The starting design is a 63-residue helical minibinder that rests its second and third helices against strands and loops of an LGFP repeat-containing protein from Cellulosimicrobium.

Target sequence: ACAQRFERGTLTYRPGTPTVYVIGALHTAWQKEGAESGAFGFPTGAERRSGSHTLQDFERGVLVFTPQATVLRLRTEIAQAWRTNQARLGFPLADEVRVGTDRSQRFERGSVVVRANGSVVISAP

Starting binder sequence: QTYGELADEYAEEIDSKDLSVDEKREYASKINAEIIKAQKEGKSDKKLNKVYIRLAKAVLTAN

On helix 3, binder L60 sits among target F6, G9, L11, Y21 and I23, and its backbone hydrogen-bonds to that of target R8. Binder A28, A56 and V59 gather around target Y21, while binder R25, on helix 2, forms a salt bridge with target E47. All structures here are models, and the effects on binding are computed estimates that no experiment has tested.

Trial 1 makes the binder mutations I36M and I53F. I36, on helix 2, only grazes target P18, and I53, on helix 3, has no stable contact. The pair is disfavored by the calculation. M36 packs against target P18 and F53 reaches target L11, but binder L60 loses target I23. The added bulk may shift the helices at a cost the new contacts do not repay. The starting sequence remains the working design.

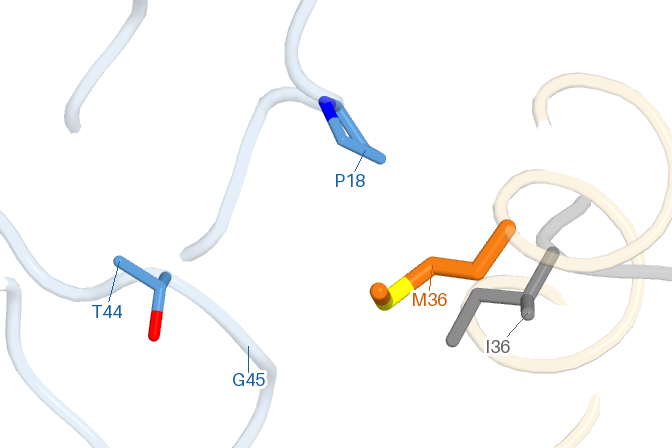
I36M near target P18, T44 and G45, with the old side chain in gray, the new one in orange and target residues in blue. Here and below, any dashes link polar atoms that lie close in one sampled model; the text follows the consensus of the predictions, so the two can differ.

Trial 2 combines N32Q, on helix 2 against target A46, with Y52I, on helix 3 against target T19. Predicted binding is greatly reduced. The binder no longer settles into a reliable placement, so there are no contacts to interpret. Losing the aromatic ring is a plausible cause, though the longer amide could also contribute.

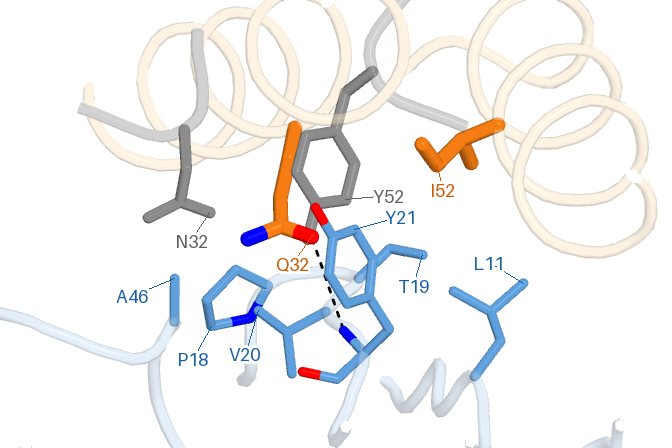
N32Q and Y52I, with target residues including T19, Y21 and A46.

In trial 3, Q39S shortens a helix 2 residue that brushes target P18, and K57D replaces a helix 3 lysine lying against target F6 and L11. The variant comes out far behind in the prediction, and its position on the target is uncertain. Lysine's long hydrocarbon stem can cover nonpolar residues, whereas aspartate would hold a charge close to them. That may explain the loss, although Q39S cannot be excluded.

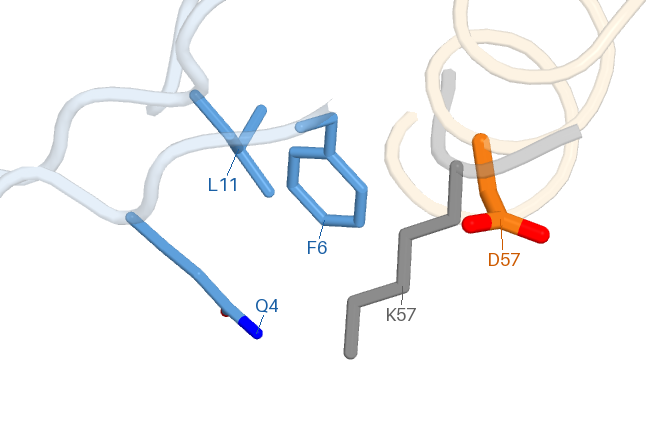
K57D beside target Q4, F6 and L11.

Trial 4 pairs K30R, at a helix 2 position with no lasting target contact, with A62G, in the C-terminal loop that skims target R8. Predicted binding is improved, and both mutations enter the working design. Neither new residue gains a contact, while binder L60 trades target I23 for T10. The contacts offer no clear explanation for the gain.

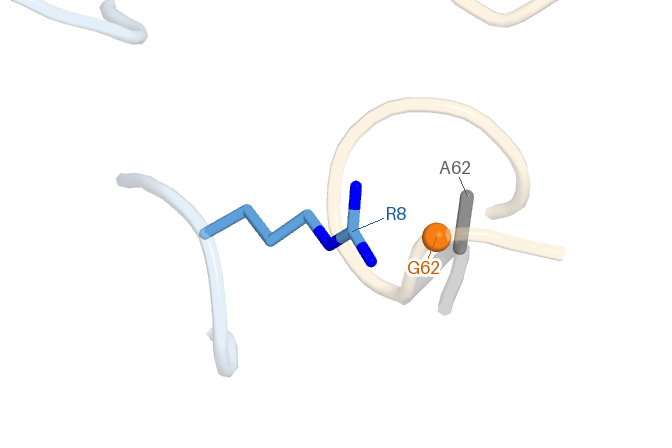
A62G next to target R8.

Trial 5 changes the same loop position, still only lightly touching target R8, with G62D. Predicted binding is essentially unchanged, and glycine stays. D62 makes a backbone hydrogen bond to target R8, and binder L60 moves from target T10 back to I23. A bond at a flexible chain end may gain little over hydrogen bonding to water.

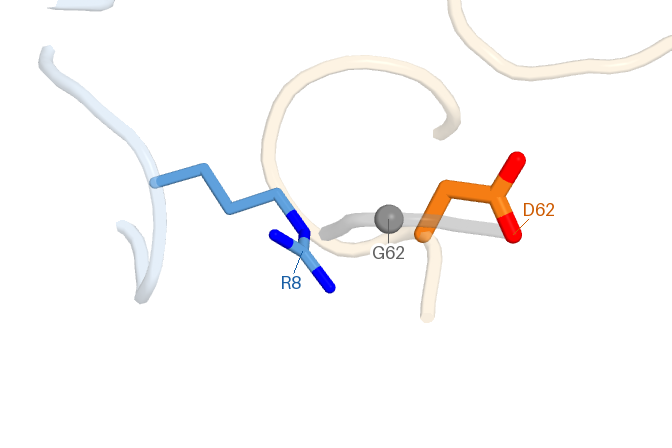
G62D next to target R8.

Trial 6 introduces I36E, at the fringe of target P18, and V59A, where the helix 3 valine leans on target Y21. The calculation disfavors the combination. E36 remains marginal to the interface, and A59 gives up the packing on Y21, merely brushing target R8 and I23. Alanine is probably too small to cover the ring, though the new charge at binder position 36 may share the cost.

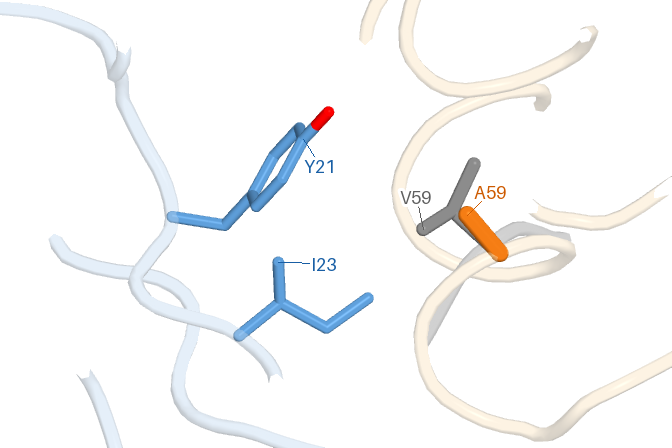
V59A with target Y21 and I23.

Trial 7 tests A28S, on helix 2 against target Y21, together with G62K at the edge of target R8. The variant comes out about level in the prediction and is not adopted. S28 keeps the packing and adds a hydrogen bond to Y21, while K62 makes a backbone hydrogen bond to R8. These bonds may only just repay the cost of stripping water from the polar groups.

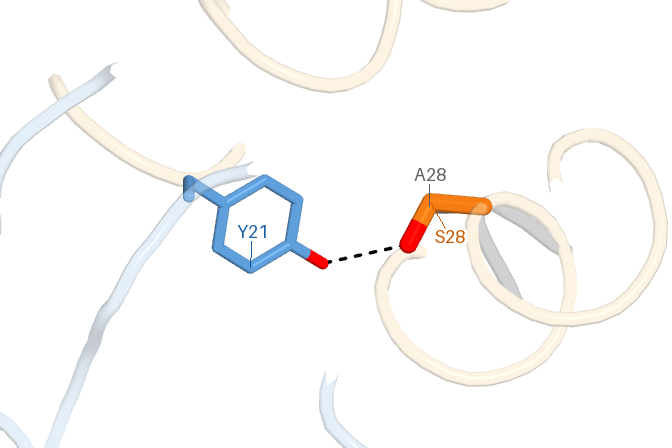
A28S beside target Y21.

Trial 8 alters neighbors on helix 2 with R25F and E26D. In the working design, R25 forms a salt bridge with target E47, and E26 forms one with target R49. The pair is strongly disfavored by the calculation. F25 lies against target Y21 and I23, but both bridges disappear, and binder N32 and I53 lose their packing on target A46 and T19, respectively. Nonpolar contact seems a poor substitute for the charge pairs, and aspartate is presumably too short to reach R49.

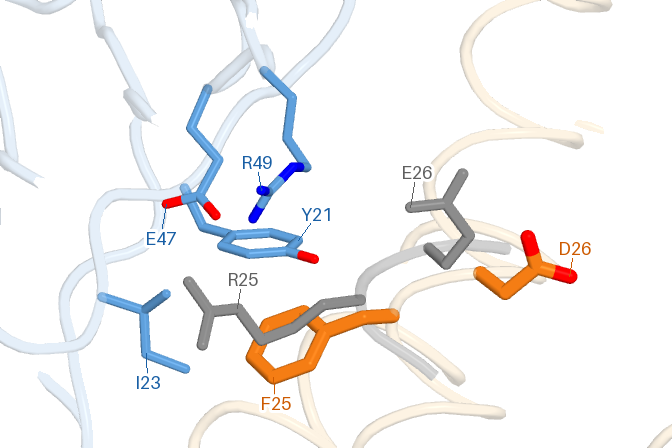
R25F and E26D with target Y21, I23, E47 and R49.

Trial 9 makes Y52F and G62L. Binder Y52 packs against target T19 and Y21 and hydrogen-bonds to the T19 backbone, while G62 hardly meets target R8. Predicted binding is reduced. F52 retains the packing and extends it to target V20 but loses the hydrogen bond, and L62 finds nothing new. The missing hydroxyl may be responsible, as may a leucine left with little to bury against.

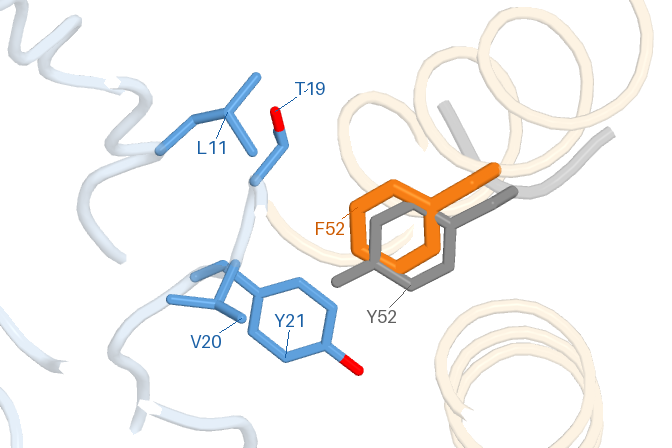
Y52F with target L11, T19, V20 and Y21.

Trial 10 is the single mutation V59F, at the valine resting on target Y21. It falls far behind the working design in the prediction. F59 contacts target Y21 and I23, but binder A56 comes away from Y21 and binder N32 from target A46. The ring is probably too large for this space and props the helices off the surface.

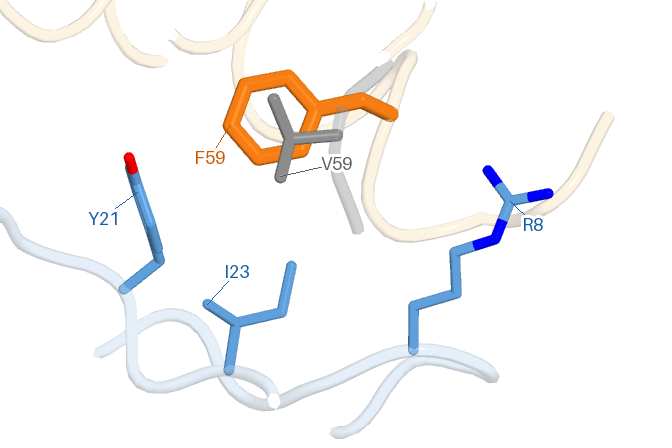
V59F with target R8, Y21 and I23.

In trial 11, E26Q neutralizes the partner of target R49, and Y52E replaces the tyrosine that lies on target T19 and Y21 and bonds to the T19 backbone. The calculation disfavors this variant. Q26 holds no stable contact and E52 scarcely reaches T19, although binder Q39 now packs against target P18. Either the lost salt bridge or the lost tyrosine contacts could account for the result.

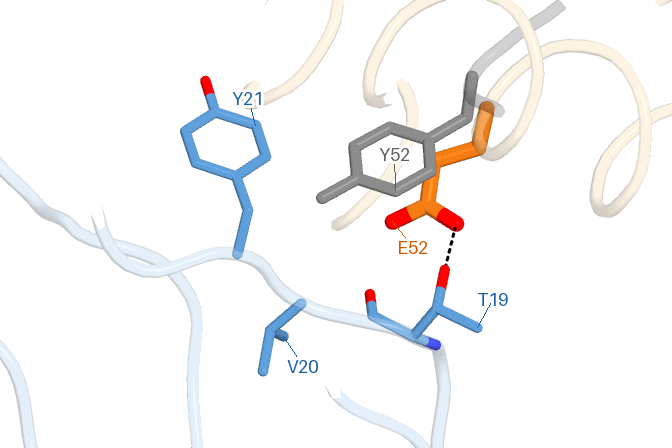
Y52E beside target T19, V20 and Y21.

Trial 12 joins R25M, at the salt bridge to target E47, with L60V, at the leucine nestled among target F6, G9, T10, L11 and Y21. Predicted binding is sharply reduced. M25 touches target I23 in place of making the bridge. V60 keeps the backbone bond to target R8 and most of the packing, losing T10. The missing charge pair is a likely cost, and the shorter, branched valine may also fill its site less well.

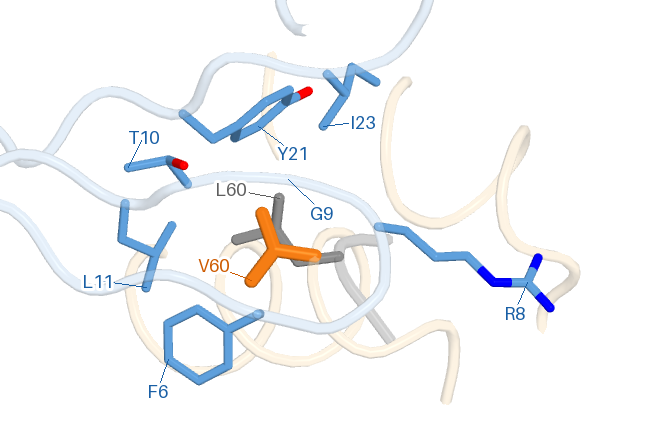
L60V among target F6, R8, G9, T10, L11, Y21 and I23.

Trial 13 combines D45S, in a binder loop with no steady contact, and V59I, against target Y21. The pair comes out ahead in the prediction and joins the working design. S45 stays clear of the target and I59 still packs on Y21, so the contacts do not show which mutation helps. Isoleucine may cover the ring a little more fully without the crowding suspected for phenylalanine.

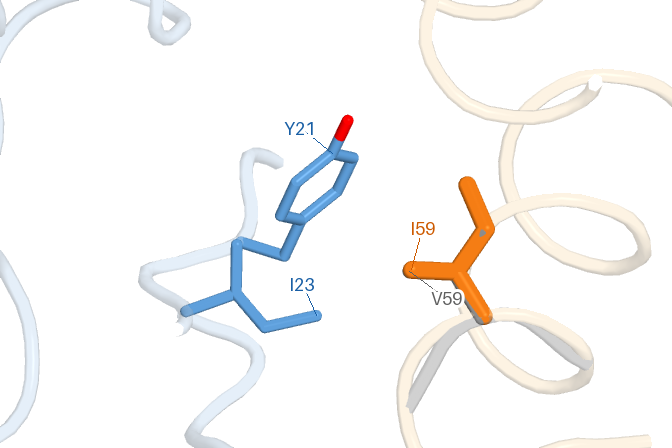
V59I with target Y21 and I23.

Trial 14 makes Q39M alone, where the glutamine near the end of helix 2 just reaches target P18. The mutation is favored by the calculation and is carried forward. M39 packs against target T17 and P18, while binder L60 loses its contact with target T10. A flexible nonpolar chain probably suits the proline ring and threonine methyl of this loop better than an amide does.

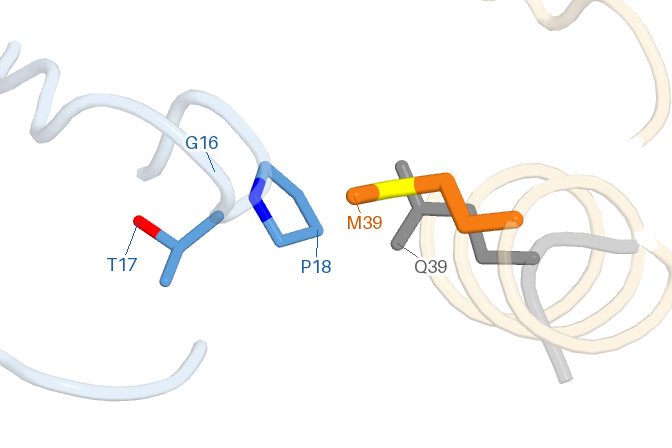
Q39M beside target G16, T17 and P18.

Trial 15 tests L60M. The leucine now contacts target F6, G9, L11, Y21 and I23, with its backbone bonded to target R8. Predicted binding is reduced. M60 keeps these contacts and spreads onto target R8 and T10, but binder K57 loses target L11. Leucine's compact shape may fit the hollow more snugly, so reaching more neighbors need not mean packing better.

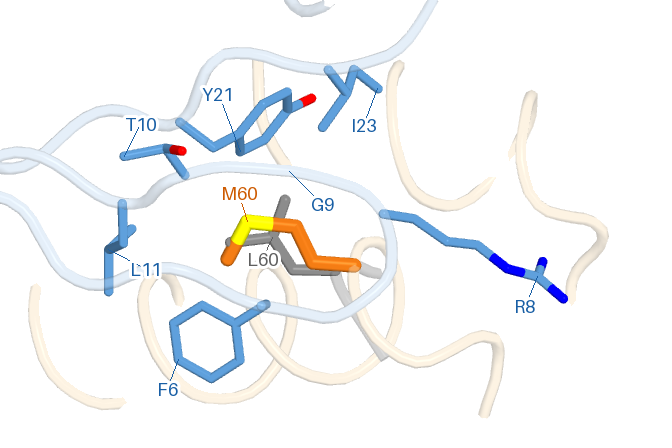
L60M among target F6, R8, G9, T10, L11, Y21 and I23.

Trial 16 pairs R25Q, at the partner of target E47, with A56V, at a helix 3 alanine now in light contact with target L11 and Y21. The calculation strongly disfavors the pair. V56 packs on Y21, but Q25 only skims target Y21, I23 and E47. Loss of the salt bridge would fit the other substitutions of R25, though crowding by valine remains possible.

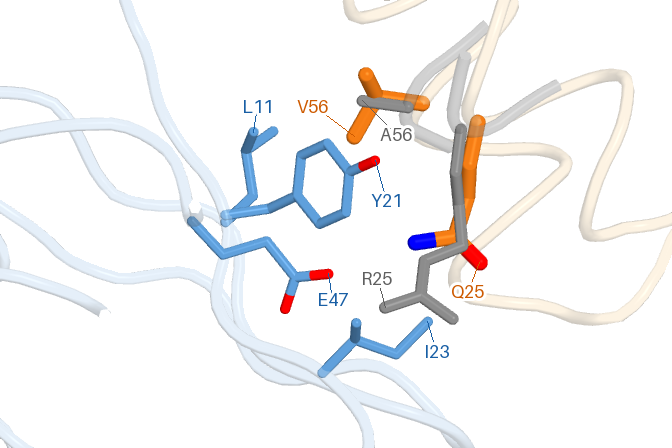
R25Q and A56V with target L11, Y21, I23 and E47.

Trial 17 makes K57A and T61E on helix 3, where K57 lies across target F6 and L11 and T61 also touches F6. The variant comes out behind in the prediction. Both new residues contact F6, but A57 does not reach L11. Reduced coverage of this nonpolar patch, a carboxylate beside the ring, or both may be the cause.

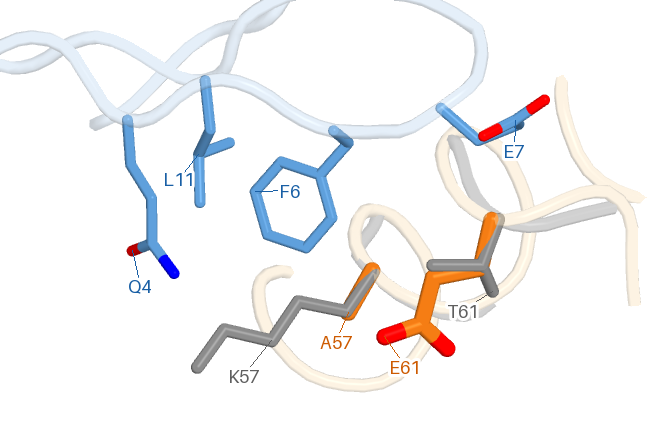
K57A and T61E with target Q4, F6, E7 and L11.

The best design overall is the working design from trial 14, carrying K30R, Q39M, D45S, V59I and A62G. Its predicted binding is greatly improved over the start, and its interface is modeled with confidence.

Final binder sequence: QTYGELADEYAEEIDSKDLSVDEKREYASRINAEIIKAMKEGKSSKKLNKVYIRLAKAILTGN

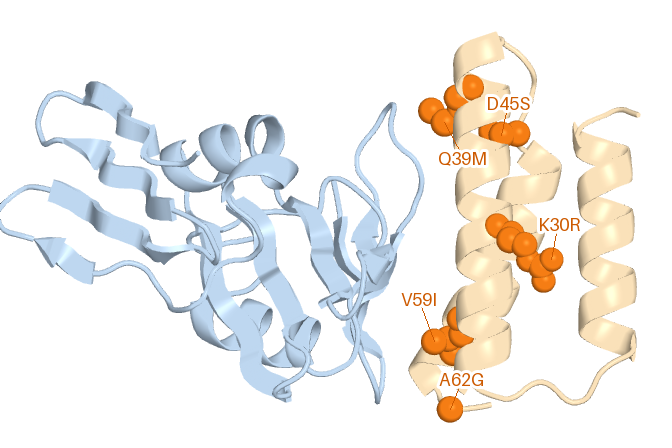
The whole final complex, with the target in pale blue, the binder in pale orange and side chains that differ from the start as orange spheres.

The predictions favor a binder that covers target F6, L11, Y21 and I23 with closely fitted nonpolar groups. Leucine is preferred to methionine at binder position 60, and a medium, branched side chain such as isoleucine suits position 59, with a small residue at 28 also meeting target Y21. Methionine at binder position 39 extends the interface onto target T17 and P18 and gives the only predicted gain traced to a single mutation. Paired mutations further suggest keeping binder R25 opposite target E47, E26 within reach of target R49, Y52 along target T19 to Y21, and the long stem of K57 over target F6 and L11.

The predictions argue against phenylalanine at binder position 59 and, less directly, against alanine there, short residues at 57 and replacement of Y52. Every variant lacking R25 falls far behind in the calculation, although each carries a second mutation. Extra hydrogen bonds from binder positions 28 and 62 bring no evident predicted benefit, and added packing tends to be disfavored when it displaces contacts around the target's nonpolar patch.